Designing a minibinder against glutathione peroxidase from Rhodobacterales

Target sequence: MKLKLMAAAVLTGFGAFAAPAARATEAAAPSFTFASIEGGVIDTAAYRGHPVLVVNTASLCGFTPQLEGLQALHKAWGPKGLIVLAVPSDDFKQELESGKEVSEFCTLTYGLTVPMTDITPVLGEGAHPFFKWLKETQGFVPRWNFNKVLLDGEGRVVATWGSMTKPESSAIRAAFEPLLPGA

Starting binder: DEDFLAEEDRELMYQVAVAYQREGPYAAYGLLMRLIRENGYSEKYGLKNEADIEDLFERIMHVFVNELRRRQQ

Here is the predicted structure of the unmutated complex.
């Protein structure tokens, strides 16, 4: 018998005595500015008090139908305080050539009315400061289009999801619903 | 980067990207799940949970989907 069962007893007792250590996870969360696809600036400081679902998007991707789900979240939960921010990127080579084309496509095909940045780099040394911050603080880098990042009302990262998780999934709803203002 | 793949597995992973292009991302994910089961990839690639499998899937897409488009040009 190679199984040292006394290790289980030690872990049980030690677990009871392992008082929670203070967490240094509550750094002041910065705000970020993006160029808006409509011109002007999107500043995440304006989103304080609201959960923000940030999604890197593309117009020509197999996951692009998820834009419909982003719009559905915006319509259903926007009045209750959810912010959905779309960040188009060509870093995976599946975007249109200009912000104007992206805006027209998203509006005409999906009726999209979520806040949307101009085409933004999300990978590497040229990545937007928000994505550099995600890498530095969370070890998170988008691996493909339609990765999702949920921020709380103070701009802290709460959760991330990959492309396979649809925007309207119960996992995403369960994560943001407790963060809504007045919740 | 392709360094995560054993050379002998590349053709099967390329077939996942073909399924993505032809049938869409959910069918391609279903194919990947089947290949993992049939070839013992959970053990070979250290896939411990659904998040690991989703990460592998996205890495396959990143490596092969744009290659497919280039080959069809």
């Amino acid at each position: 018998m190679k199984l040292k069962l006394m290790a289980a007893a030690v872990l049980t007792g030690f677990g009871a005595f392992a008082a929670p250590a203070a967490r240094a996870t509550e750094a002041a969360a910065p705000s970020f500015t993006f160029a808006s696809i409509e011109g002007g600036v999107i500043d995440t400081a304006a989103y304080r008090g609201h959960p923000v679902l940030v999604v890197n998007t593309a117009s020509l991707c197999g996951f692009t139908p998820q834009l419909e789900g982003l719009q559905a979240l915006h319509k259903a939960w926007g009045p209750k305080g959810l912010i959905v921010l779309a960040v188009p990127s060509d870093d995976f080579k599946q975007e249109l050539e200009s912000g104007k084309e992206v805006s027209e496509f998203c509006t005409l095909t999906y009726g999209l009315t979520v806040p949307m940045t101009d085409i933004t780099p999300v990978l590497g040394e040229g990545a937007h400061p928000f994505f550099k911050w995600l890498k530095e603080t969370q070890g998170f880098v988008p691996r493909w289009n339609f990765n999702k990042v949920l921020l709380d009302g103070e701009g802290r990262v709460v959760a991330t999801w990959g492309s396979m998780t649809k925007p309207e999934s119960s996992a995403i709803r369960a994560a943001f619903e407790p963060l809504l203002p007045g919740a | 980067d392709e360094d995560f793949l054993a050379e002998e597995d590349r053709e099967l992973m390329y077939q996942v990207a073909v399924a993505y292009q032809r049938e869409g991302p959910y069918a391609a994910y279903g194919l990947l799940m089947r290949l993992i089961r049939e070839n013992g990839y959970s053990e070979k690639y250290g896939l411990k949970n659904e998040a690991d499998i989703e990460d592998l899937f996205e890495r396959i897409m990143h490596v092969f989907v744009n290659e497919l488009r280039r080959r069809q040009q």

Every structure here, and every verdict on whether binding rises, falls or holds, is computed rather than measured.

Round 1. Would ordering E58->T give us a better binder than we have now? Prediction: No, a worse binder. The binder's E58, on helix 4, lies against target R143 and W144 and hydrogen-bonds to N147 and S163. With threonine, the binder cannot be placed reliably. A short, neutral side chain probably cannot reach those polar partners. The starting design remains the baseline.

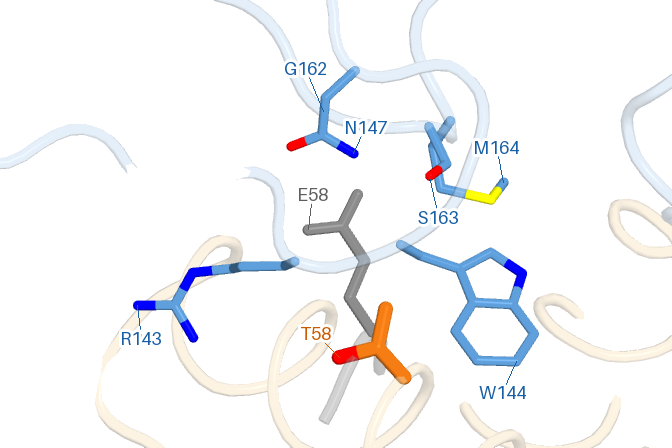
E58->T near target R143, W144, N147 and S163, with the old side chain gray, the new one orange and target residues blue. The close-ups each come from a single predicted structure, whose polar contacts are dashed; a bond that most other predictions lack is treated as absent in the text.

Round 2. How does F57->M alter the interaction between binder and target? Prediction: The interaction is greatly diminished. F57, on binder helix 4, rests against target F63 and M164, whereas the variant has no dependable binding position. Methionine is also hydrophobic, but its flexible chain may be a poor substitute for a rigid ring.

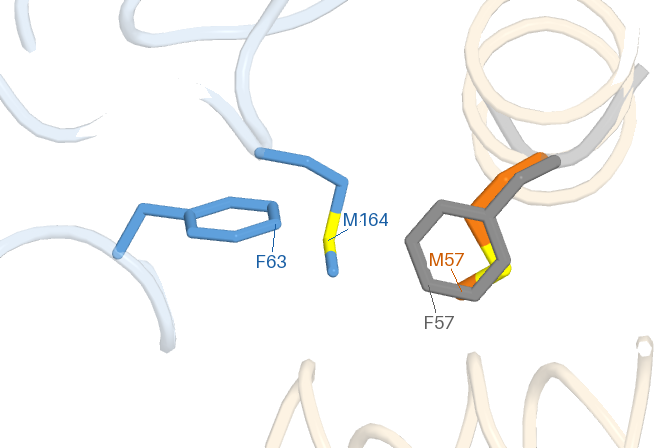
F57->M beside target F63 and M164.

Round 3. Is the variant with P25->R, E58->Y, H62->Y and R69->D a stronger binder? Prediction: No, it is far weaker. In the baseline, binder P25 meets target G62 and F63, binder H62 meets target F92 and W144, and the binder's loop residue R69 only grazes the target. The variant's placement is uncertain. Losing the E58 hydrogen bonds is a plausible cause, but the four edits cannot be separated.

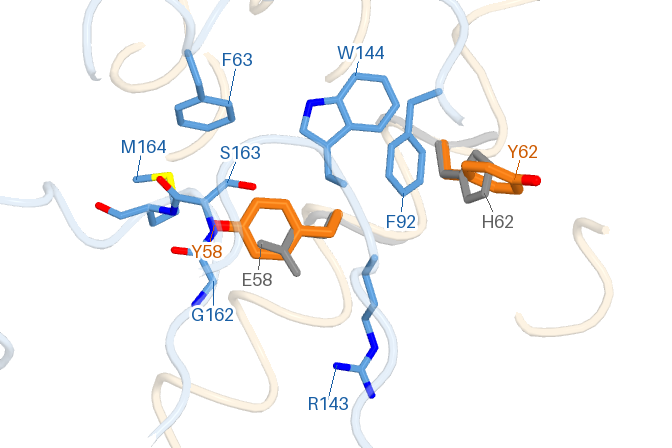
E58->Y and H62->Y, overlaid on the baseline pose, near target F92, R143, W144 and S163.

Round 4. What do P25->N, Y26->I, E58->Q and V65->M do to affinity for the target? Prediction: They lower it sharply. Binder Y26, on helix 2, touches target F63, M164 and K166 and hydrogen-bonds to Q66, while binder V65 leans on target W144. No reliable complex emerges after the edits. Helices 2 and 4 change together, so no single edit can take the blame.

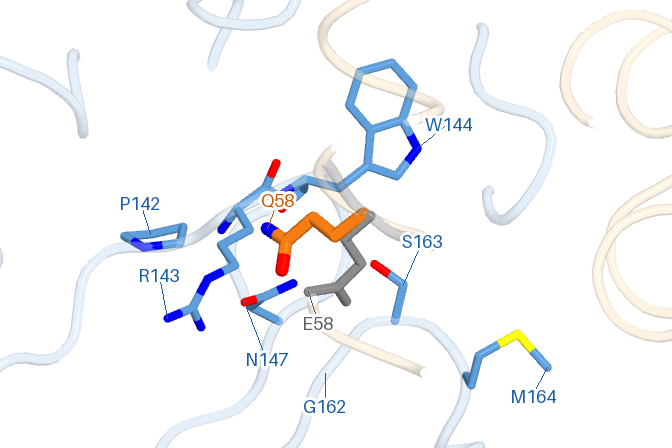
E58->Q, overlaid on the baseline pose, near target R143, W144, N147 and S163.

Round 5. What verdict would you give M61->L for binding the target? Prediction: Favourable; binding goes up. Both side chains sit on binder helix 4 against target W144, and elsewhere binder F57 loses touch with target F63. The contacts show no obvious gain, though the less flexible leucine may fit the tryptophan ring more neatly. L61 joins the baseline.

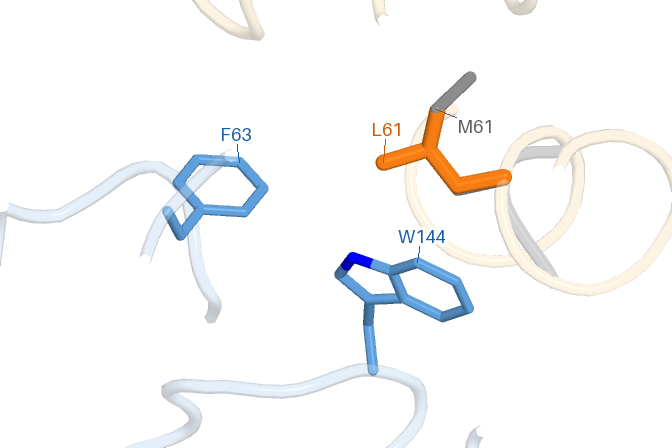
M61->L beside target F63 and W144.

Round 6. Suppose we introduce Y20->F, Y26->I, D55->R and R59->V. Does binding drop? Prediction: Yes, it drops steeply. Binder Y20, on helix 1, hydrogen-bonds to target W144 and the G62 backbone, and phenylalanine lacks its hydroxyl. Replacing binder R59 removes a positive charge near target R143, but D55->R puts another where a salt bridge was. The variant has no trustworthy pose, and several edits could contribute.

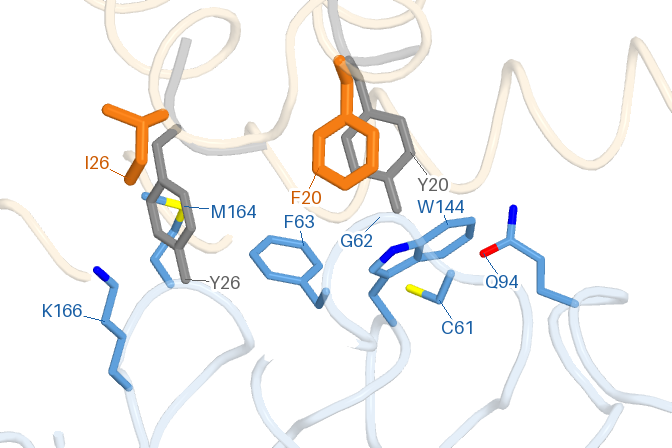
Y20->F and Y26->I, overlaid on the baseline pose, near target G62, F63, W144, M164 and K166.

Round 7. Would ordering D55->V give us a better binder than the baseline? Prediction: Yes, a better binder. Valine, on binder helix 4, gives up the salt bridge to target R143 but still lies against that residue. Binder E58 gains packing against target S163, while binder Y26 loses its hydrogen bond to target Q66. Perhaps the salt bridge is worth less than a nonpolar contact with the arginine's carbon chain. V55 is carried forward.

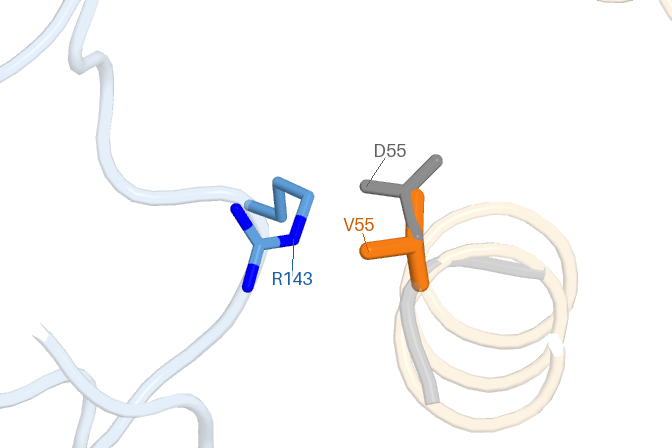
D55->V beside target R143.

Round 8. How does P25->L alter the interaction? Prediction: It is severely diminished. P25, on binder helix 2, nestles against target G62 and F63, and with leucine the binder finds no convincing position. The compact proline probably allows a close approach that a longer side chain obstructs.

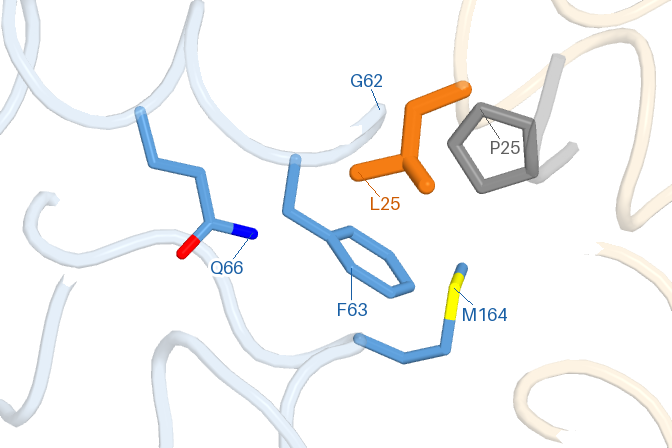
P25->L near target G62, F63, Q66 and M164.

Round 9. Is the variant with Y20->F, E54->L, L61->R and R69->G a stronger binder? Prediction: No, it is much weaker. In the baseline, binder E54 touches target M164, and binder R69 hydrogen-bonds to the backbone of target K93. The edits replace both, remove the Y20 hydroxyl and put a charge at the hydrophobic contact with target W144. The resulting pose is unreliable, and any of these changes might be responsible.

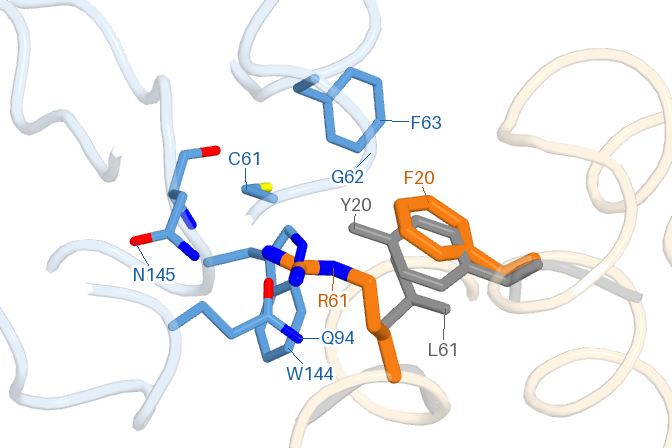
Y20->F and L61->R, overlaid on the baseline pose, near target G62, F63, Q94 and W144.

Round 10. What does R37->A do to affinity? Prediction: Nothing meaningful; affinity holds steady. Neither arginine nor alanine makes lasting contact with the target from this spot on binder helix 2, which likely explains the result. The baseline keeps R37.

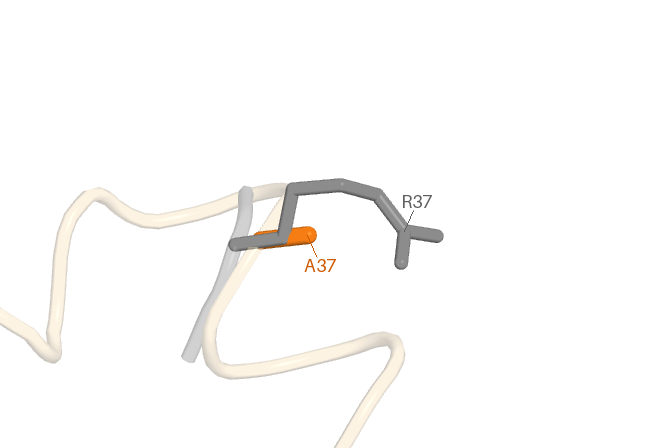
R37->A, with no target residue close enough to draw.

Round 11. What verdict would you give L61->F? Prediction: Very unfavourable; binding goes far down. Phenylalanine still meets target W144, but binder H62 loses contact with that tryptophan, and binder N66 loses its hold on target F92 and K93. The larger ring may wedge the neighbouring stretch of helix 4 away.

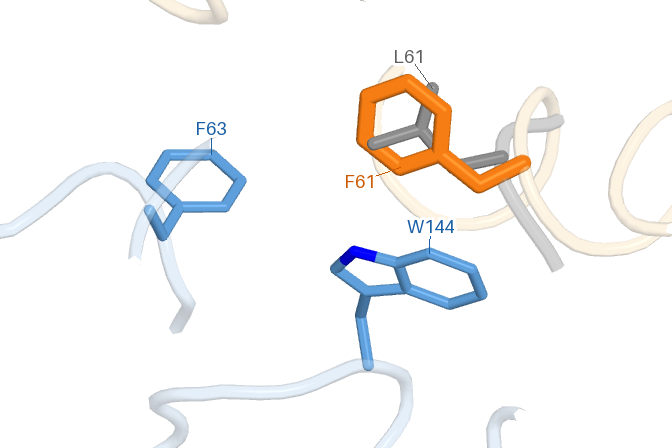
L61->F beside target F63 and W144.

Round 12. Suppose we introduce Y29->F, Y41->L, V65->T and R69->H. Does binding drop? Prediction: No, it rises. Binder F29, on helix 2, keeps the contact with target M164, and position 41, on helix 3, has no steady contact before or after. Binder T65 meets target F92 and K93, where valine met W144. Binder H69 retains the hydrogen bond to the K93 backbone and also rests against that residue.
Nearby, binder N66 trades its earlier contacts for a hydrogen bond to K93, and the binder's L68 backbone bonds to target Q94. A better fit along this target loop may explain the gain, though no edit is tested alone. All four enter the baseline.

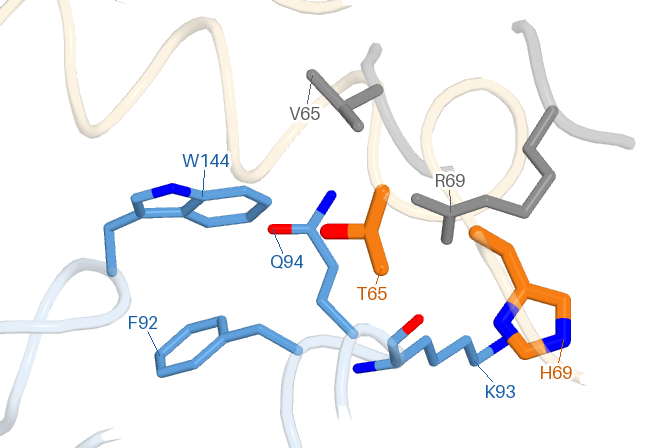
V65->T and R69->H near target F92, K93, Q94 and W144.

Round 13. Would ordering M13->R give us a better binder? Prediction: No, a worse one. Neither residue steadily touches the target from binder helix 1, so the effect is presumably indirect. Binder Y20 loses its contacts with target F63 and W144, which may outweigh the new contacts made by binder Y26 and E54.

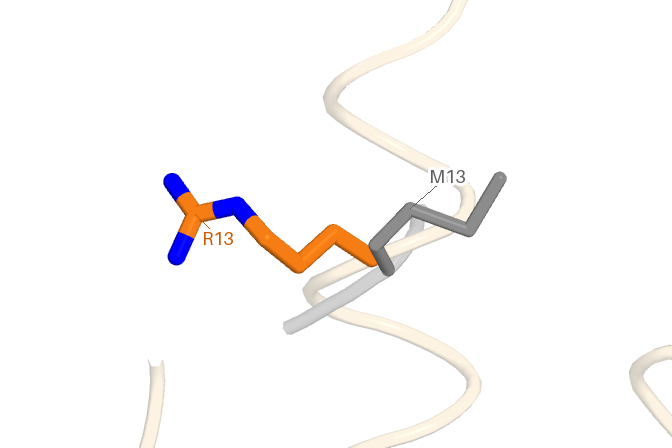
M13->R, with no target residue near enough to show.

Round 14. How does Y20->L alter the interaction? Prediction: The interaction is diminished. Binder Y20 lies against target G62, F63 and W144 and hydrogen-bonds to Q94, W144 and the G62 backbone. Leucine merely brushes G62 and W144, probably because it lacks both the reach and the hydroxyl. Binder T65 gains contact with W144, but binder L68 loses its bond to Q94 and binder R70 leaves target L60.

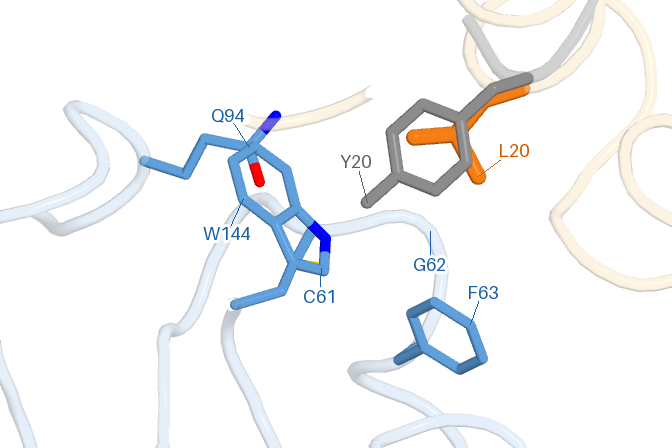
Y20->L near target G62, F63, Q94 and W144.

Round 15. Is the Y26->F variant a stronger binder? Prediction: No, it is far weaker. Binder Y26 rests on target M164 and K166, and without its hydroxyl the binder cannot be placed with confidence. The contacts do not explain this, since the hydrogen bond to target Q66 is already absent from the baseline.

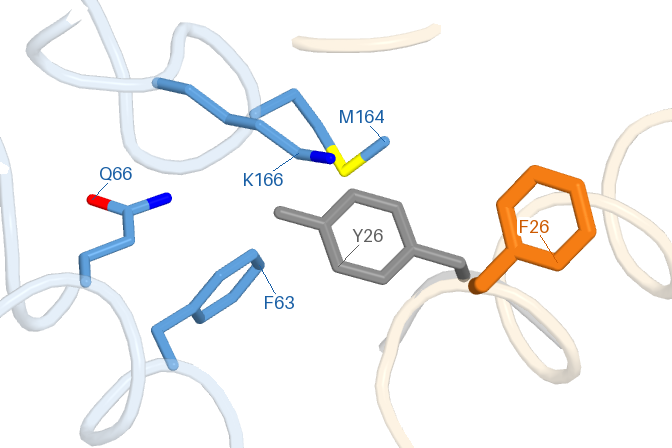
Y26->F, overlaid on the baseline pose, near target F63, Q66, M164 and K166.

The best design is the baseline from round 12, carrying Y29->F, Y41->L, D55->V, M61->L, V65->T and R69->H. It is predicted to bind far better than the start, with a confidently modelled interface.

Final binder: DEDFLAEEDRELMYQVAVAYQREGPYAAFGLLMRLIRENGLSEKYGLKNEADIEVLFERILHVFTNELHRRQQ

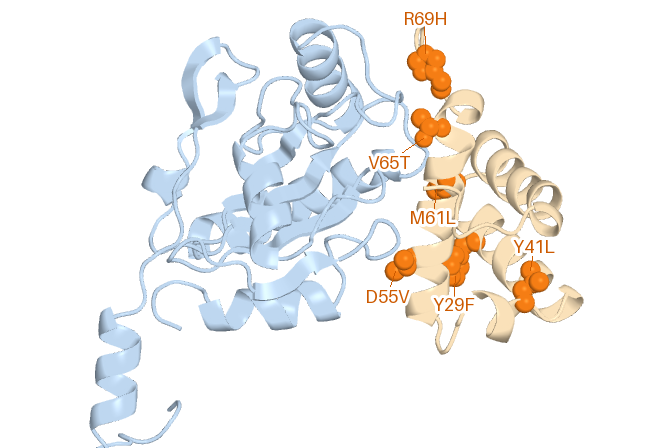
The whole final complex, with the target pale blue, the binder pale orange and side chains that differ from the start as orange spheres.

So what does this target want from a binder? On binder helix 4, the predictions favour a glutamate at 58 reaching target R143, N147 and S163, an aromatic ring at 57 against target M164, and a medium-sized aliphatic side chain, leucine, at 61 against target W144. At binder position 55, they prefer valine to a salt-bridging aspartate. On helices 1 and 2, they favour tyrosines at 20 and 26 and a compact proline at 25. Binder T65 and H69 appear to suit the target loop from F92 to Q94, although their support comes only as a set with F29 and L41.

The predictions argue against shortening binder E58, adding bulk at 25 or 61, removing the rings at 20 or 57, or dropping the hydroxyl at 26. They also disfavour arginine at 13, a reminder that a residue can matter without steadily touching the target.